Q: A tryptophan on a strand, beside a stretch of helical surface, is the most distinctive residue of this site on a bacterial ABM domain-containing protein. The binder is an antibody Fv.

Target: MSVLTIIARLKAKPGHEADLERELSALLAPTRAEKGCIQYDMHRSHQDPGLFYFYENWESRELWNDHMKTPHITGFGAKQGDLAESWELFEGEKVG

Starting design: VH: EVTLKESGPALVKPTQTLTLTCTFSGFSESLSEISAGWIRQPPGKALEWLANINYRDRKYYNPSLKNRLTISKDTSKNQVVLTMTNMDPVDTATYYCARVNFQFFLVWGQGTMVTVSS VL: DIQMTQSPSSLSASVGDRVTITCLASEDISVHLAWYQQKPGKAPKLLIYAATVLGSGVPSRFSGSGSGTDYTLTISSLQPEDFATYYCQQARKLPLTFGGGTKVEIK

How are its variants judged?

A: Every structure and every effect on binding comes from a model's predictions, not from measurement. Each candidate is compared with the baseline, the best design so far. Numbering is sequential along each chain, and binder residues are marked VH or VL.

Q: What does VL V53E do in CDR-L2?

A: It ranks far worse. The valine rests against target W64, N65 and M68, while the glutamate candidate has no reliable pose. A charge probably fits poorly against the nonpolar tryptophan and methionine.

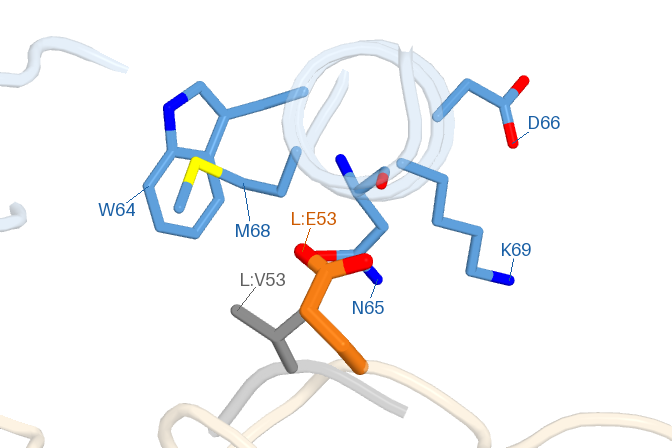
VL V53E beside target W64, N65 and M68, with the old side chain gray, the new one orange and target residues blue. In every panel, a dashed line is a polar contact in that particular model; a bond that most other predictions lack is treated as absent in the text.

Q: And its neighbor, VL T52Q?

A: The modelled interface deteriorates. The threonine hydrogen-bonds to target E91. Glutamine can also donate hydrogen bonds but may be too long here, though its placement is too uncertain to tell.

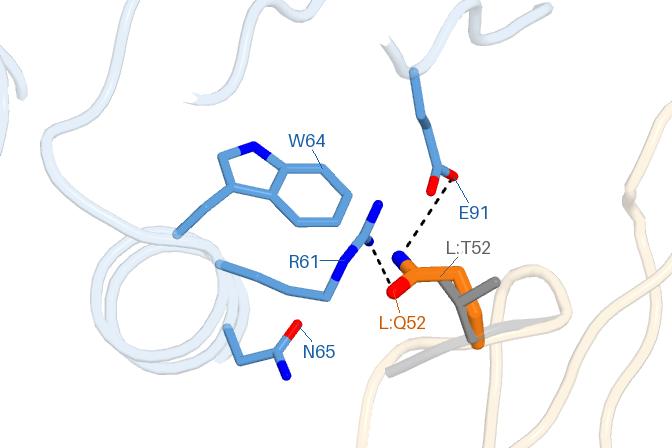
VL T52Q with target R61, W64, N65 and E91.

Q: How does VH F104L fare in CDR-H3?

A: It is predicted to weaken binding greatly. The phenylalanine lies against target W87, and with leucine no dependable pose emerges. Leucine is hydrophobic too, which suggests that the broad aromatic ring matters.

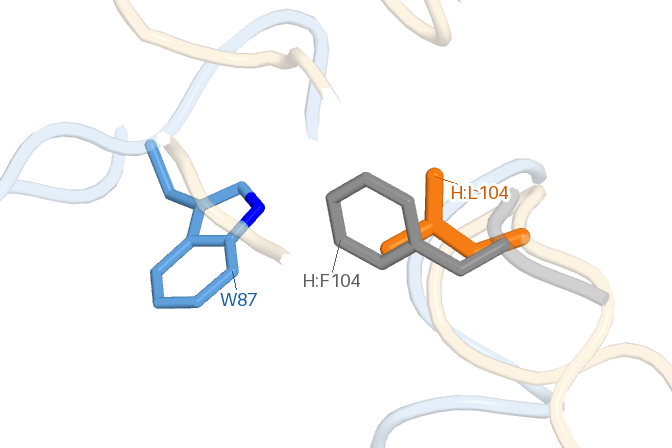
VH F104L with target W87.

Q: What about VH S35R in CDR-H1?

A: This is predicted to be very damaging. The serine sits against target A78 and hydrogen-bonds to its backbone. Arginine cannot be placed with confidence, plausibly because so close an approach to the helix leaves little room.

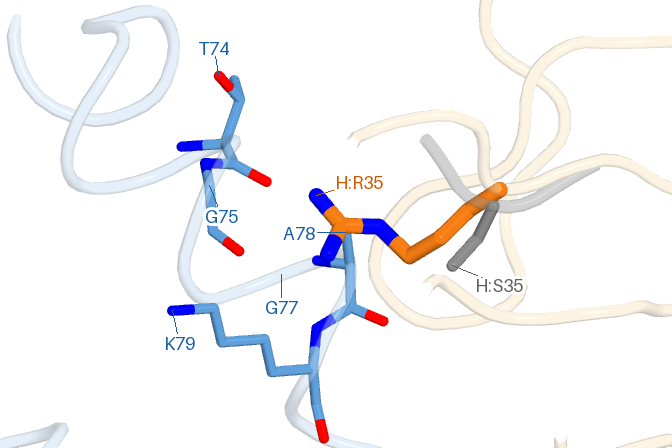
VH S35R laid onto the earlier design's pose, near target G77, A78 and K79.

Q: What happens with VL G55Q in CDR-L2?

A: It ranks worse. The glycine only grazes target K69, and the glutamine candidate's pose is uncertain, so the contacts do not explain the loss.

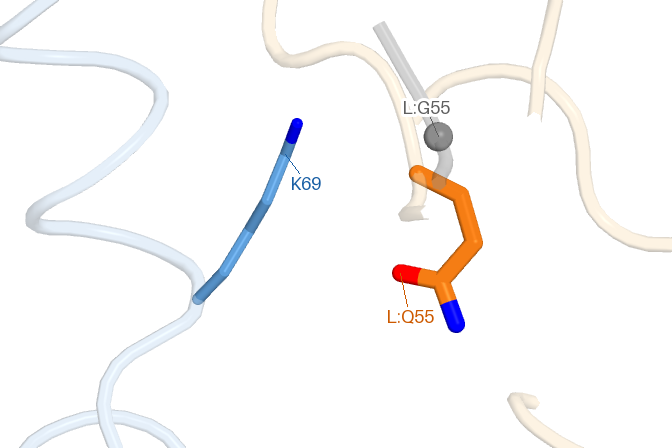
VL G55Q with target K69.

Q: And VH N54H, in CDR-H2?

A: The modelled interface improves greatly, and this becomes the baseline. Histidine keeps the asparagine's hydrogen bond to target D82 and adds close contact with G81 and D82, while VH Y55 also settles against D82. VH R58 loses its salt bridge to that aspartate, and the VH N101 hydrogen bond moves from the backbone of target A78 to that of T74. Snugger contact around the aspartate may account for the gain.

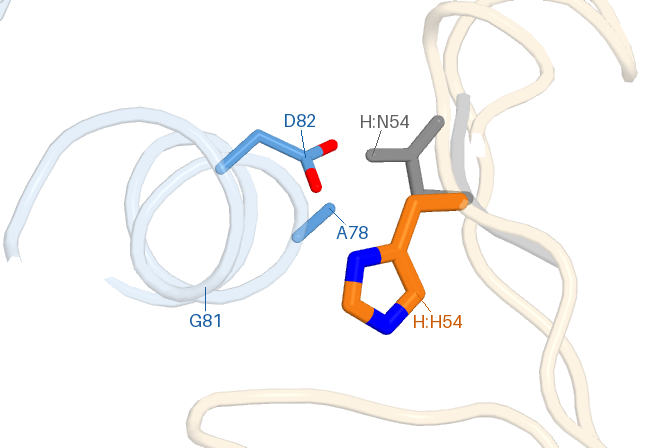
VH N54H with target A78, G81 and D82.

Q: What does VH Y60W do in the same loop?

A: It ranks far worse. The tyrosine hydrogen-bonds to target D82, whereas tryptophan loses that bond and merely brushes target K13. The larger ring may be hard to accommodate.

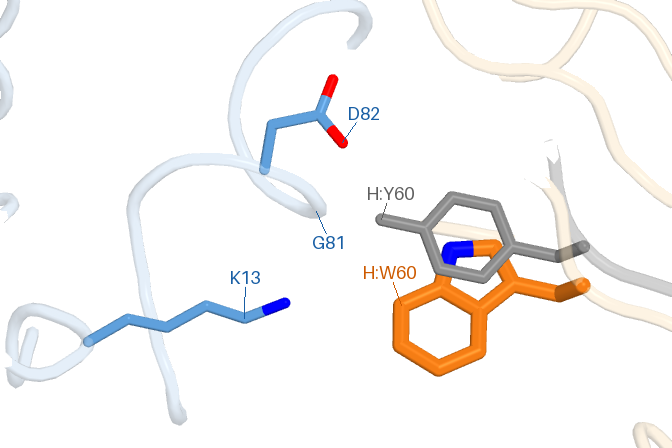
VH Y60W with target K13, G81 and D82.

Q: How about VH Q103P in CDR-H3?

A: The modelled interface deteriorates sharply. The glutamine hardly reaches target Q80, yet proline leaves the pose unresolved. Proline restricts the backbone and removes its amide hydrogen, so it may distort the loop that presents VH F102 and VH F104.

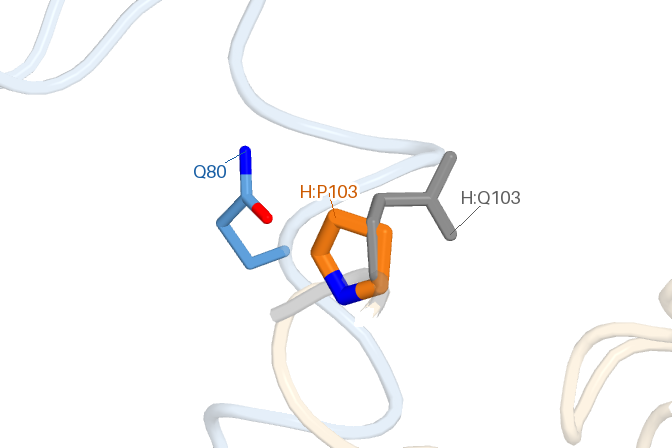
VH Q103P laid onto the earlier design's pose, beside target Q80.

Q: What comes of VH H54G, back in CDR-H2?

A: It is predicted to strengthen binding, and glycine is carried forward. The histidine's contacts with target G81 and D82 shrink to a faint touch on D82, but other residues gain. VH E33 forms a salt bridge with target K79, the VH Y55 backbone hydrogen-bonds to target D82, and VH Y60 leans on that aspartate. Since histidine and glycine both outrank asparagine, size alone is no explanation. Histidine may help through its own contacts, and glycine by letting the loop settle.

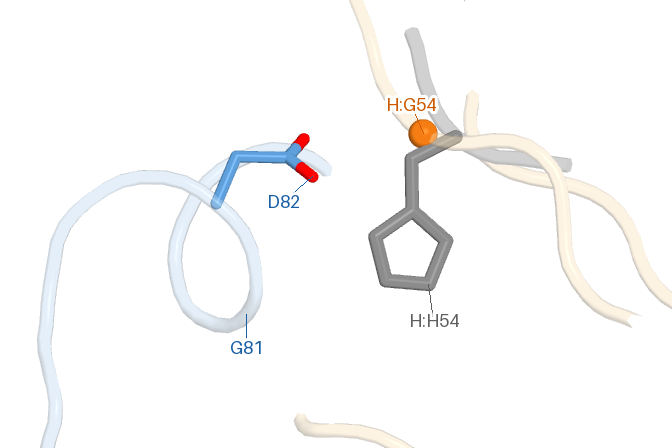
VH H54G with target G81 and D82.

Q: And VL H32N in CDR-L1?

A: It is predicted to be tolerated, with no gain, so histidine stays. Asparagine keeps the hydrogen bond to the backbone of target W87 but gives up the histidine's other bonding and packing there. VL S30 also loses its bond to target E88. New contacts may compensate: VL V31 meets target L89, and VL R92 hydrogen-bonds to target S86.

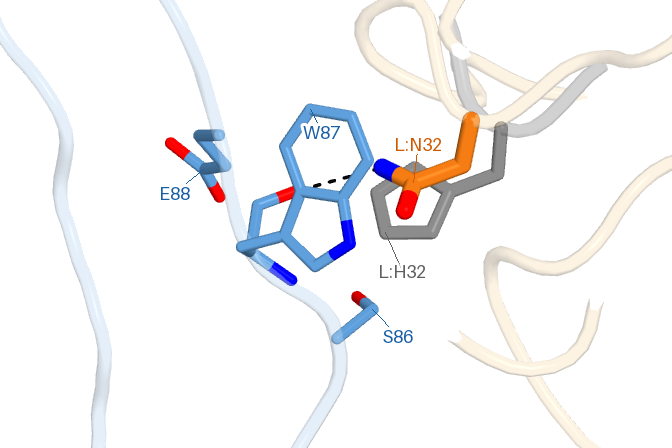
VL H32N with target S86, W87 and E88.

Q: Where does VH Y60S rank?

A: About level with the baseline, which stays. Serine loses the tyrosine's hydrogen bond and packing with target D82, and VH N101 slips off target T74. Meanwhile the VH R56 backbone bonds to target D82 and VH R58 meets target K13. The tyrosine's bond thus looks replaceable, pointing to bulk as tryptophan's problem.

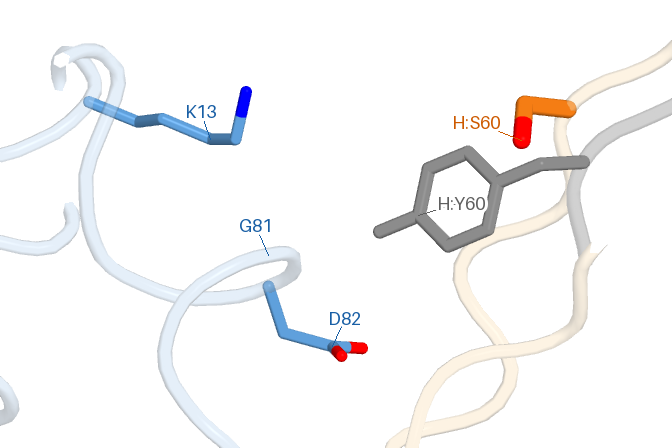
VH Y60S with target K13, G81 and D82.

Q: What about VH Y55K, also in CDR-H2?

A: Binding is predicted to weaken severely. The tyrosine spreads across target K79, D82 and L83, and its backbone bonds to D82. Lysine yields no trustworthy pose. It lacks the flat ring, and its charge may be repelled by target K79.

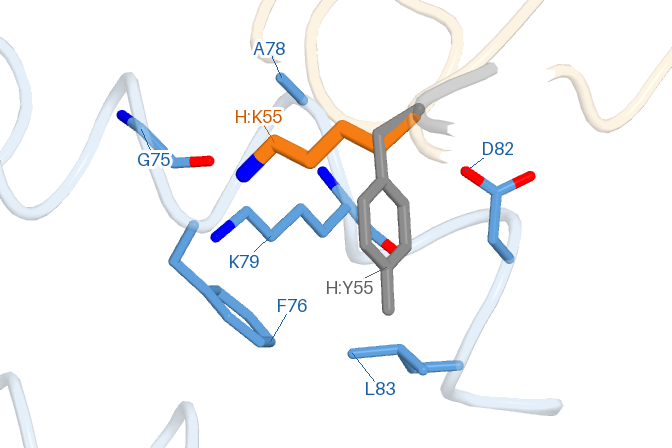
VH Y55K laid onto the earlier design's pose, near target K79, D82 and L83.

Q: How does VL T52A compare?

A: The ranking is essentially unchanged, and threonine is retained. Alanine drops the hydrogen bond to target E91, and VH Y60 eases away from target D82. That E91 bond appears dispensable, so glutamine's poorer result more likely reflects its length.

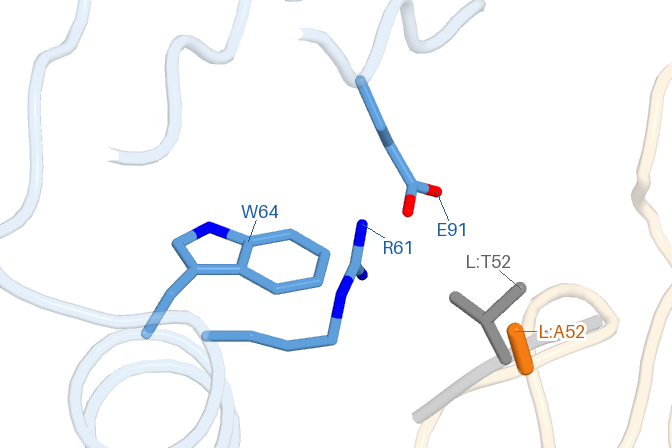
VL T52A with target R61, W64 and E91.

Q: And VL S56T, further along CDR-L2?

A: It is predicted to be neutral and is not adopted. Both side chains only skim target K69, so the extra methyl group seems to have little to act on. VH Y60 again loses its packing against target D82.

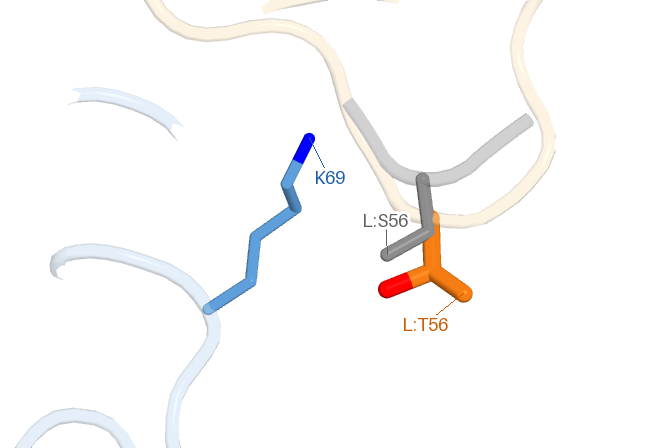
VL S56T with target K69.

Q: What does VH L106S do in CDR-H3?

A: It ranks about the same, leaving the baseline in place. Neither leucine nor serine holds a lasting contact with the target. VH N101 loses its packing against target T74 and G77, at no evident cost.

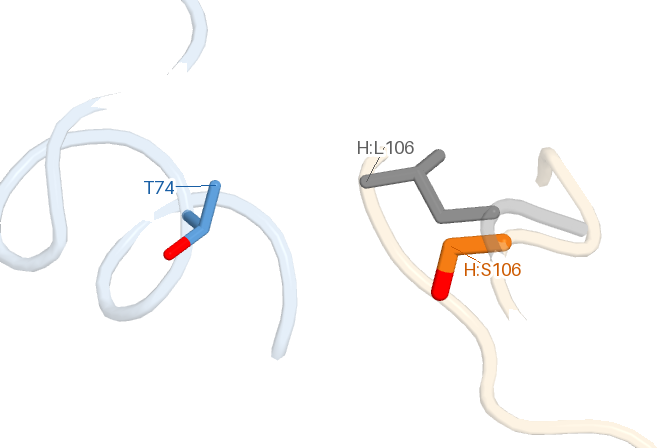
VH L106S with target T74.

Q: How does VH Y60F fare?

A: It is predicted to be tolerated, without advantage, so tyrosine remains. Lacking the hydroxyl, the ring leaves target D82 and just grazes G81. The backbones of VH R56 and VH R58 bond to the aspartate instead, and VH R58 meets target K13, much as with serine. This may offset the losses, which include VH N101 against target T74 and VH F102 against target I73.

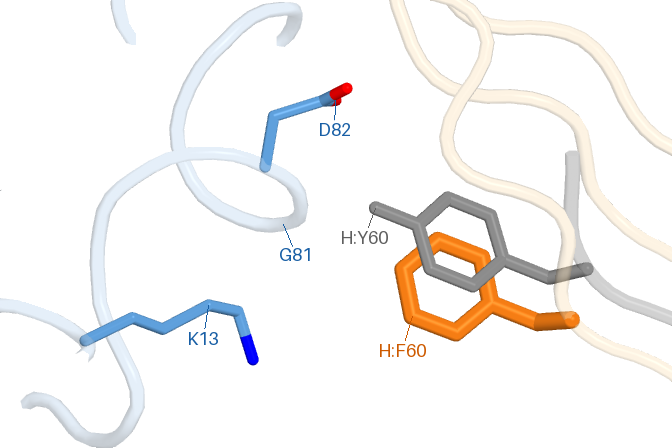
VH Y60F with target K13, G81 and D82.

Q: What about VH N101V in CDR-H3?

A: The modelled interface improves, and valine joins the baseline. It keeps the asparagine's contact with target T74 and G77 but gives up the hydrogen bond to the T74 backbone, while VH Y60 loses its packing against target D82. A glycine leaves the helix surface open, and a compact nonpolar side chain may cover it at a lower cost in shed water than an amide.

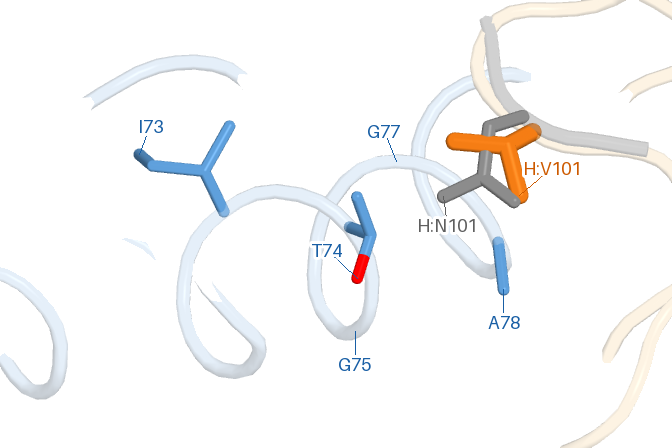
VH N101V with target T74, G77 and A78.

Q: And VH S35Y in CDR-H1?

A: That candidate ranks worse. Tyrosine reaches target A78 and G81 but loses the serine's hydrogen bond to the A78 backbone. Together with the arginine result, this suggests a preference for a small hydrogen-bonding residue.

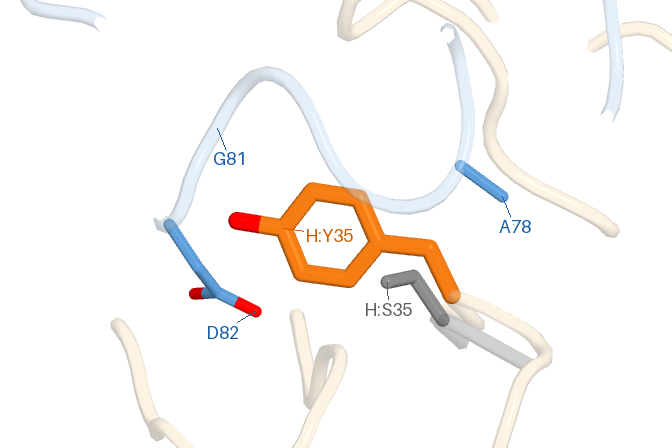
VH S35Y with target A78, G81 and D82.

Q: Which design ranks best overall?

A: The one carrying VH N54G and VH N101V relative to the start. It ranks far better than the starting design, and its interface is predicted with confidence.

Final design: VH: EVTLKESGPALVKPTQTLTLTCTFSGFSESLSEISAGWIRQPPGKALEWLANIGYRDRKYYNPSLKNRLTISKDTSKNQVVLTMTNMDPVDTATYYCARVVFQFFLVWGQGTMVTVSS VL: DIQMTQSPSSLSASVGDRVTITCLASEDISVHLAWYQQKPGKAPKLLIYAATVLGSGVPSRFSGSGSGTDYTLTISSLQPEDFATYYCQQARKLPLTFGGGTKVEIK

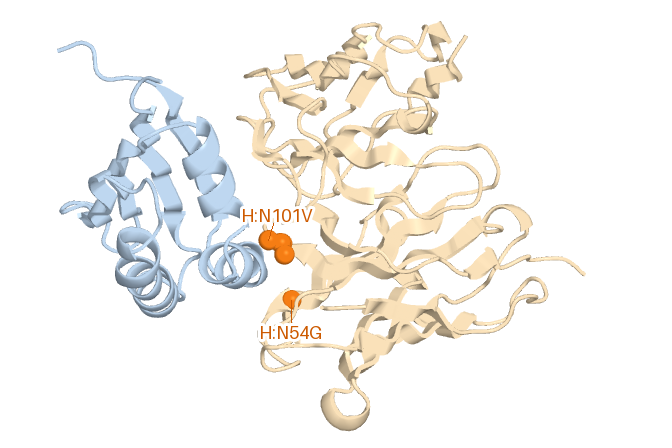
The whole final complex, with the target pale blue, the binder pale orange and the changes VH N54G and VH N101V as orange spheres.

Q: So what does this target want from a binder?

A: The predictions favor aromatic and nonpolar cover: VH F104 on target W87, VH Y55 across target K79, D82 and L83, and VL V53 on target W64 and M68. VH F102 also lies along target I73, F76, G77 and Q80, though no candidate tests it. Close to the helical surface they favor compact residues, with serine at VH 35 bonding to the target backbone, valine at VH 101, and glycine at VH 54, where histidine comes second.

Some hydrogen bonds look optional, since VH 60 accepts serine or phenylalanine and VL 52 accepts alanine. The predictions disfavor large side chains at VH 35, tryptophan at VH 60, glutamine at VL 52 or VL 55, glutamate at VL 53 and proline at VH 103, as well as trading the rings at VH 55 and VH 104 for lysine and leucine, respectively.